# A minibinder on a bacterial GIY-YIG domain

The surface covered by this 88-residue binder spans helices, loops and exposed strand on a bacterial GIY-YIG domain-containing protein. All structures and effects described here are a model's predictions and have not been verified by experiment.

Target: MEFKKISGFDFVKIGEAYFSNKELKATHAGKSLENWKLKLKLVVNENILNAEQSAYLVLKDNTILYVGYFSNSFKERWWKKKGYFWHGDKLDNEVNALVKSGYNVTVWISVNPYIGKINISKHIEDAIIMEYADKGIINKVGKKINKNSANTLSVREILNIQK

Starting binder: GVDIEAFIAELREAFKRDGKLTLSSIQRVIRSFYPDSLPSAVVFFLAREFIRELRRSRSSDSDGSVEEVFRRAYREFEALYLEYLESQ

Here is the predicted structure of the unmutated complex.
């Protein structure tokens, strides 16, 4: 298995994006046919489909393109339609273009996203977004994390601590 | 151990400087008191849990000073940091 350490946590490579030009049927009419050809070839045991509460990475070669989090299973997040790589139009369009251009696009998940008994997968996602905000990731970044009220104490809140 | 009074003082100075206490400011203070090897995701988690503890204490402790509220939040923060060290 292939591992990479990002923000202090280990991620394991689980799959590689590719096109299945010969397997997509016309029954996908009315949708982007190119994105429906996009598949993920698993390079680990299929048990990975049942992984829950994990952070994930999409890499362009060795560079982080996108980071995410899933609370349910990887299958629920990514693998709904019999092996099609189906995440969302923006990411799917980017991966489509990159694979067509010859880039190696891979998917990775966090191996042990815990501190003690606490799953911190969402914190790992947010930390990577903040750390890599200016390094080519396509996530919506910056303002959302710092402006989230859960992440900021206001003047009024601090002045009322004594009460 | 870390000098808790110095840690709290740095947080209060960040608050005075910024007019608020942000996740980024708390992360910066953690970085000045804890080893550089501490992973970014752990620093993020600890900073966020510190904010949560400050908010929780604010609503329930009518006889606590600001310093006492910060010390309680620090104790929870420190417990989580020790959990991380043990999980290594």
């Amino acid at each position: 298995m292939e591992f990479k350490k990002i923000s202090g946590f280990d991620f394991v490579k689980i799959g590689e994006a590719y096109f299945s030009n010969k397997e997509l049927k016309a029954t996908h009419a009315g949708k982007s046919l190119e994105n429906w050809k996009l598949k993920l070839k698993l390079v680990v045991n299929e048990n990975i489909l049942n992984a829950e509460q994990s952070a994930y990475l999409v890499l362009k070669d060795n560079t982080i393109l996108y980071v995410g989090y899933f609370s349910n299973s990887f299958k629920e997040r990514w693998w709904k339609k019999k092996g099609y790589f189906w995440h969302g139009d923006k990411l799917d369009n980017e991966v489509n273009a990159l694979v067509k251009s010859g880039y190696n696009v891979t998917v990775w998940i966090s191996v042990n996203p815990y501190i003690g008994k606490i799953n911190i997968s969402k914190h790992i996602e947010d930390a990577i977004i903040m750390e890599y905000a200016d390094k080519g990731i396509i996530n919506k970044v910056g303002k959302k994390i710092n402006k989230n009220s859960a992440n900021t104490l206001s003047v009024r809140e601090i002045l009322n601590i004594q009460k | 151990g870390v000098d808790i009074e110095a840690f709290i003082a740095e947080l209060r100075e960040a608050f005075k400087r910024d007019g608020k206490l942000t996740l980024s400011s708390i992360q910066r203070v953690i970085r000045s008191f804890y080893p550089d090897s501490l992973p970014s995701a752990v620093v993020f988690f600890l900073a966020r849990e510190f904010i949560r503890e400050l908010r929780r204490s604010r609503s329930s402790d009518s006889d606590g000073s600001v310093e006492e509220v910060f010390r309680r939040a620090y104790r929870e923060f420190e417990a989580l940091y020790l959990e991380y060290l043990e999980s290594q």

Each variant is made from, and compared with, the working design, the best so far. Mutations are always in the binder, and the target's residues are marked as such.

## Contacts along the rim

How does Pro39Thr/Val66Asp compare with the starting binder?

Result: It ranks far worse, and the model cannot place it reliably. Loop residue Pro39 rests against target Gly8, and Val66 in helix 4 against target Gln162. Losing proline's rigidity or adding a charge could each be responsible.

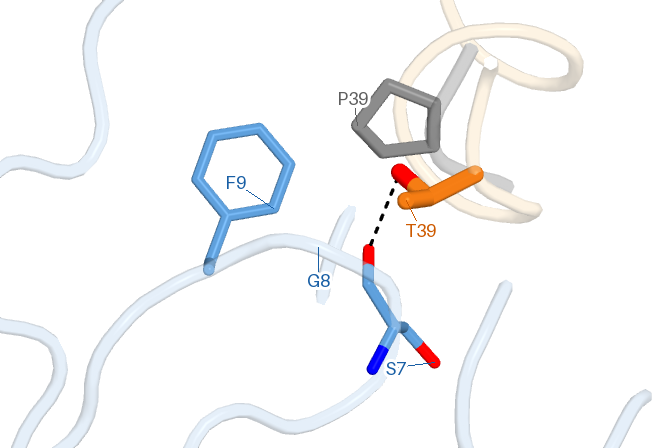
Pro39Thr beside target Ser7, Gly8 and Phe9, with the old side chain gray, the new one orange and target residues blue. Here and below, any dashes link polar atoms that lie close in one sampled model; the text follows the consensus of the predictions, so the two can differ.

What does Ile51Thr/Arg58Met do in helix 3?

Result: Predicted affinity is lower. Thr51 keeps isoleucine's contact with target Leu153 but loses target Asn151. Met58 reaches beyond arginine's partner, target Ile161, to Leu153, Glu157 and Ile158, yet the wider contact brings no net benefit.

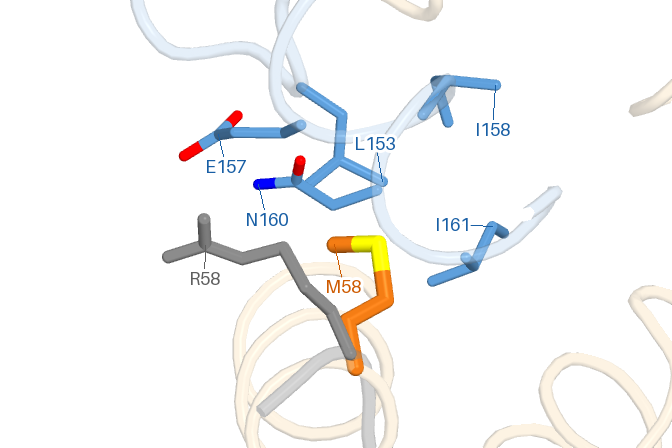
Arg58Met near target Leu153, Glu157, Ile158 and Ile161.

## Helix 3 and the target's nonpolar surface

How does Phe44Val/Ile51Thr/Arg58Lys fare?

Result: It ranks far worse, with no dependable binding mode. In the working design, the Phe44 ring lies across target His123, Asp126, Ala127, Met130 and Ile145. Valine is probably too short to cover them, though the other mutations may contribute.

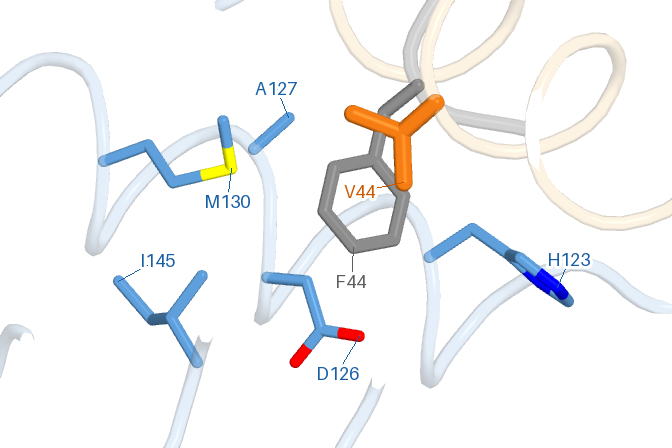
Phe44Val facing target His123, Asp126, Ala127, Met130 and Ile145.

What is the effect of Gln27Val/Ala41Ser/Phe45Glu?

Result: The predicted effect is strongly negative, and the binder's position becomes uncertain. Gln27 only grazes target Met130, but Ala41 sits against target Phe9 and Ile124, and Phe45 against target Ile115, Ile118, Ile120 and His123. Burying a carboxylate among isoleucines is likely costly.

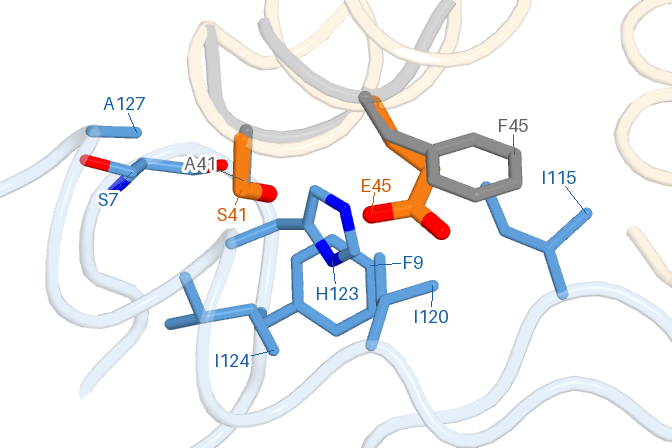
Ala41Ser and Phe45Glu, laid onto the earlier pose, near target Phe9, Ile115, Ile120 and Ile124.

Where does Leu21Phe/Gln27Met/Phe44Gln rank?

Result: It ranks worse. Phe21 keeps the strand's backbone hydrogen bond to target Leu153 and adds contact with target Ile158, while Met27 finds no lasting partner. Gln44 merely skims the surface that phenylalanine covered, plausibly outweighing the gain.

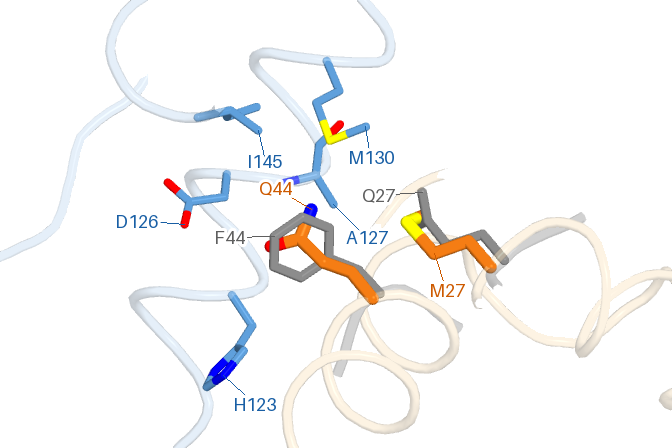
Phe44Gln and Gln27Met near target His123, Asp126, Ala127 and Met130.

What follows from Phe45Ala/Arg48Leu/Asp61His?

Result: This is a much poorer predicted binder, lacking a credible placement. Alanine cannot fill the space of Phe45, and leucine cannot reproduce the hydrogen bond from Arg48 to target Asn151. Loop residue Asp61 has no regular target contact to lose, so the helix 3 mutations are likelier causes.

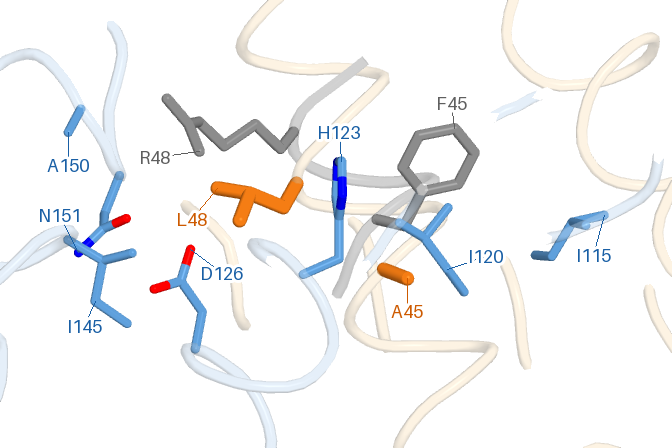
Phe45Ala and Arg48Leu near target Ile115, Ile120, His123 and Asn151.

How does Lys20Leu/Ala41Ser/Phe44Arg compare?

Result: Predicted affinity is far lower, and no reliable complex emerges. Lys20 originally leans on target Thr152. The other mutations put a hydroxyl beside target Phe9 and a charge in place of the Phe44 ring. Target Asp126 is nearby, but the partly nonpolar surface may suit arginine poorly.

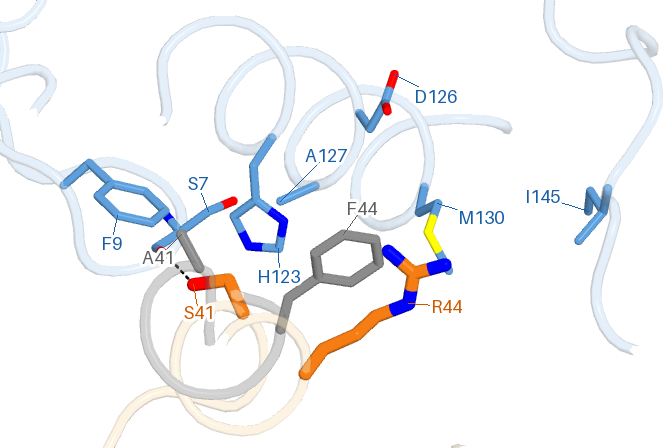
Ala41Ser and Phe44Arg near target Phe9, His123, Asp126 and Met130.

## The flanking helices and the Phe9 patch

What does Leu23Ile/Asp63Gly/Val66Thr do?

Result: It ranks far better and becomes the working design. Ile23 in helix 2 retains leucine's contact and backbone hydrogen bond with target Asn151. Thr66, similar in shape to valine, adds a hydrogen bond to target Gln162, and binder Arg48 gains contact with target Ala150. Position 63 stays off the interface. These modest differences do not fully explain so large a gain.

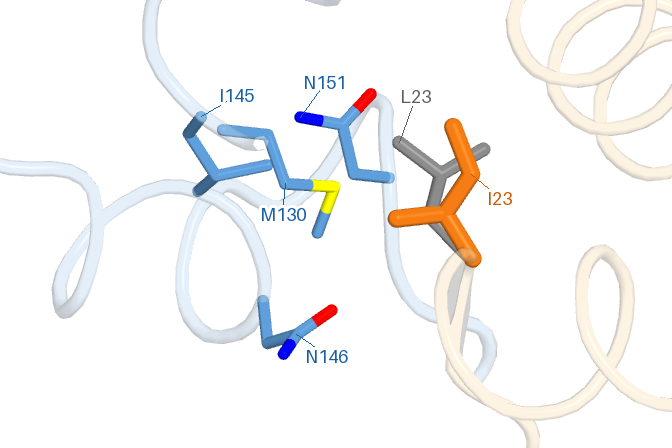
Leu23Ile near target Met130, Ile145, Asn146 and Asn151.

What happens with Ala41Gly/Phe45Asn?

Result: The variant is expected to be a far weaker binder, and its placement is unresolved. Glycine removes the methyl group facing target Phe9 and Ile124 and may loosen helix 3. Small, polar asparagine seems a poor substitute for a ring among the target's isoleucines.

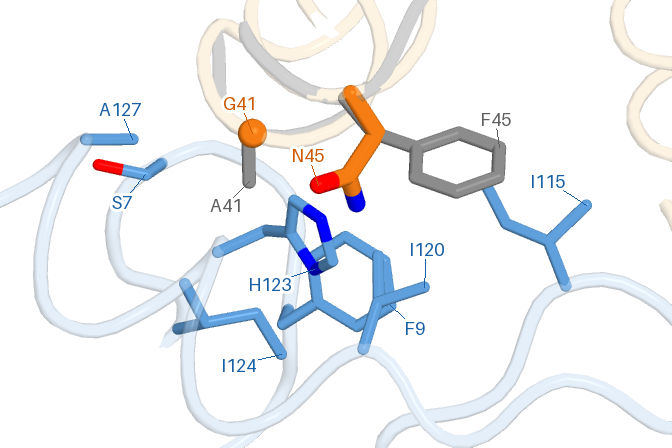
Phe45Asn and Ala41Gly, laid onto the earlier pose, near target Phe9, Ile115, Ile120 and Ile124.

How does Val69Leu/Ser87Gln in helix 4 fare?

Result: Predicted affinity is higher, and both mutations are carried forward. Where serine only brushed target Gly116, the longer Gln87 hydrogen bonds to the backbone of target Tyr114 and Gly116. Leu69 gives up target Ile161 and lightly touches Ile158. Binder Ile51 loses target Leu153 and Arg58 loses target Ile161, but Gly19 and Arg58 gain hydrogen bonds to the backbone of target Val155 and Ile158, respectively. The added bonds may account for the gain.

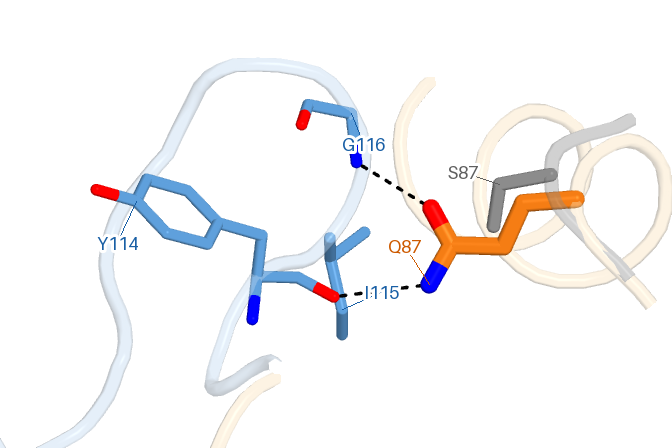
Ser87Gln beside target Tyr114, Ile115 and Gly116.

## Around the target's Leu153 strand

What is the effect of Lys20Arg/Ser24Arg?

Result: The predicted effect is positive, making this the working design. Arg20 trades lysine's contact with target Thr152 for light contact along Thr152 to Val155. Arg24 lies against target Met130, which serine hardly reached, perhaps using the nonpolar stem of its side chain. Binder Ile51 also picks up target Thr152.

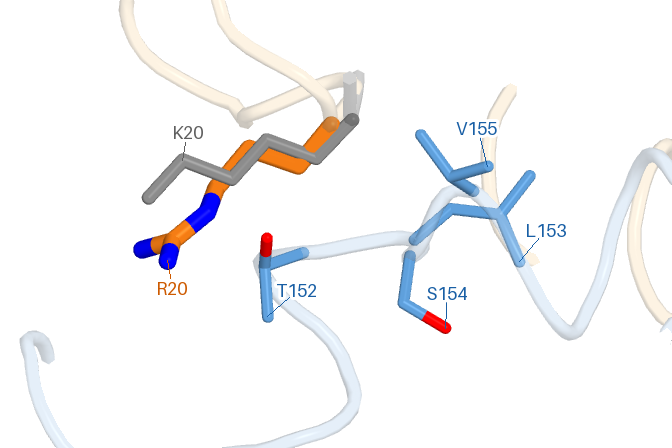
Lys20Arg along target Thr152, Leu153, Ser154 and Val155.

Where does Phe15His/Arg24Lys/Ile51Arg rank?

Result: It ranks far worse, and the binder shifts. Phe15 in helix 1 had covered target Val155 and Ile158, Arg24 target Met130, and Ile51 target Asn151 and Thr152. None of the replacements holds a contact, and the backbone hydrogen bonds of binder Gly19, Leu21 and Ile23 disappear. Nonpolar side chains at 15 and 51 may keep that stretch aligned.

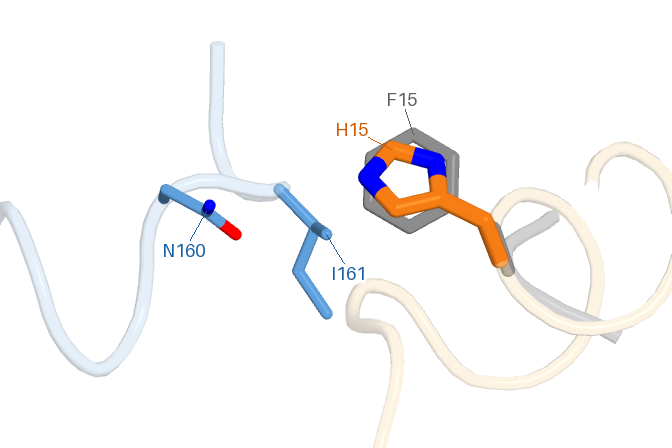
Phe15His near target Asn160 and Ile161, with the old binder laid onto the new pose.

## Along helix 3

What does Ala41Ile/Glu49Gln do?

Result: This is a poorer predicted binder. Ile41 keeps alanine's side-chain contacts and reaches target Ile128, but loses the backbone hydrogen bond to target Ser7, possibly because its bulk pushes the chains apart. Gln49 turns a faint contact with target His123 into a hydrogen bond, which does not compensate.

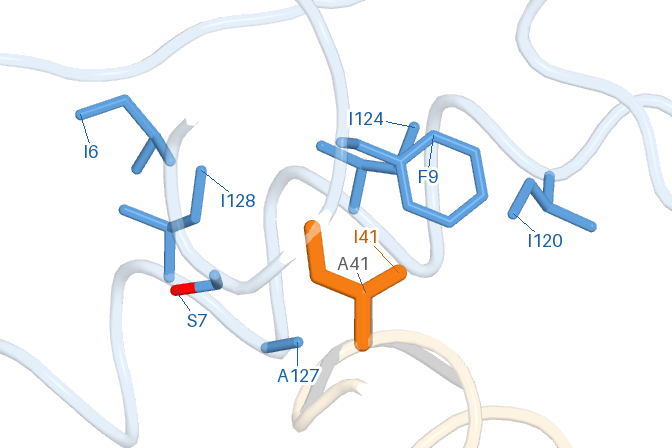
Ala41Ile among target Ser7, Phe9, Ile124 and Ile128.

What follows from Ser40Pro/Arg48Ser?

Result: Predicted affinity is much lower. Pro40 still touches target Ser7 and Glu131 but cannot make serine's hydrogen bonds to them. Ser48 loses arginine's salt bridge with target Asp126 and hydrogen bond to target Asn151, and binder Ile51 leaves target Thr152. The lost polar links probably explain the drop.

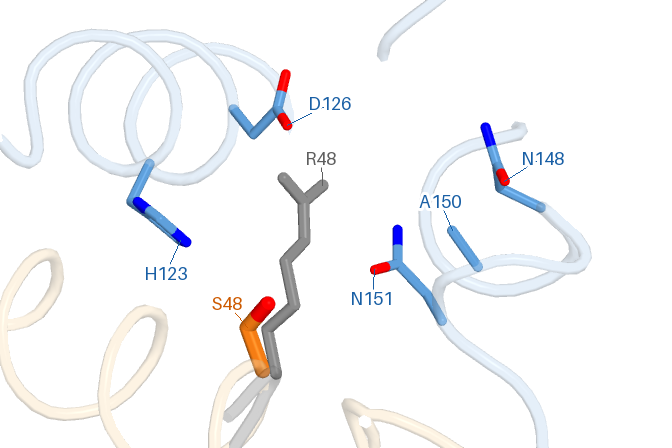
Arg48Ser near target His123, Asp126, Ala150 and Asn151.

How does Phe15His/Val42Thr/Arg48Leu compare?

Result: It ranks far worse, with no trustworthy placement. His15 and Thr42 add polarity where phenylalanine met target Val155 and Ile158, and valine met target Phe9 and Ile115. Leu48 removes the charge facing target Asp126. Any of these mismatches could contribute.

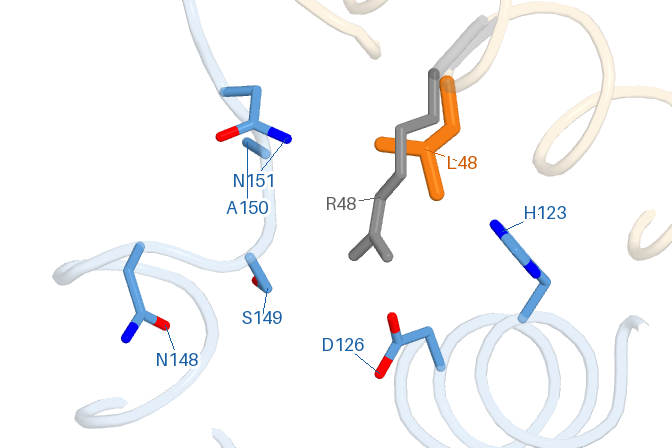
Arg48Leu near target His123, Asp126, Ala150 and Asn151.

## What the target wants

The best design carries Lys20Arg/Leu23Ile/Ser24Arg/Asp63Gly/Val66Thr/Val69Leu/Ser87Gln. It ranks far better than the start, and its interface is modelled with confidence.

Best design: GVDIEAFIAELREAFKRDGRLTIRSIQRVIRSFYPDSLPSAVVFFLAREFIRELRRSRSSDSGGSTEELFRRAYREFEALYLEYLEQQ

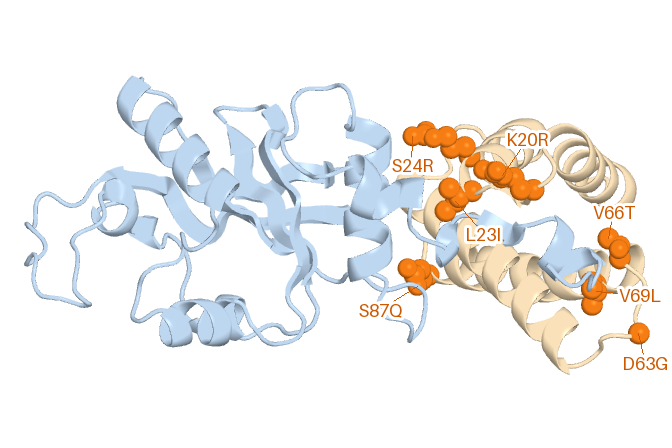
The final complex, with the target pale blue, the binder pale orange and side chains that differ from the start as orange spheres.

Because mutations came in groups, individual preferences are inferred. On helix 3, the predictions favor phenylalanine at 44 over target Ala127 and Met130, phenylalanine at 45 against the target's isoleucines, and small, nonpolar Ala41 and Val42 by target Phe9. Ser40 supplies hydrogen bonds, while Arg48 and the unmutated Arg55 pair with target Asp126 and Glu157.

They also favor backbone bonds from binder Gly19, Leu21 and Ile23 to target Val155, Leu153 and Asn151, flanked by nonpolar Phe15 and Ile51. At the edges, longer side chains appear useful: Arg24 reaches target Met130, and Gln87 bonds to the target's backbone. Thr66 belongs to the largest gain, though it ends up against target Ile158 without its Gln162 bond.

The predictions argue against shrinking or adding polarity to the phenylalanines, changing the size of Ala41, or removing the charge of Arg48. Extra contact is a poor trade when it costs a backbone hydrogen bond.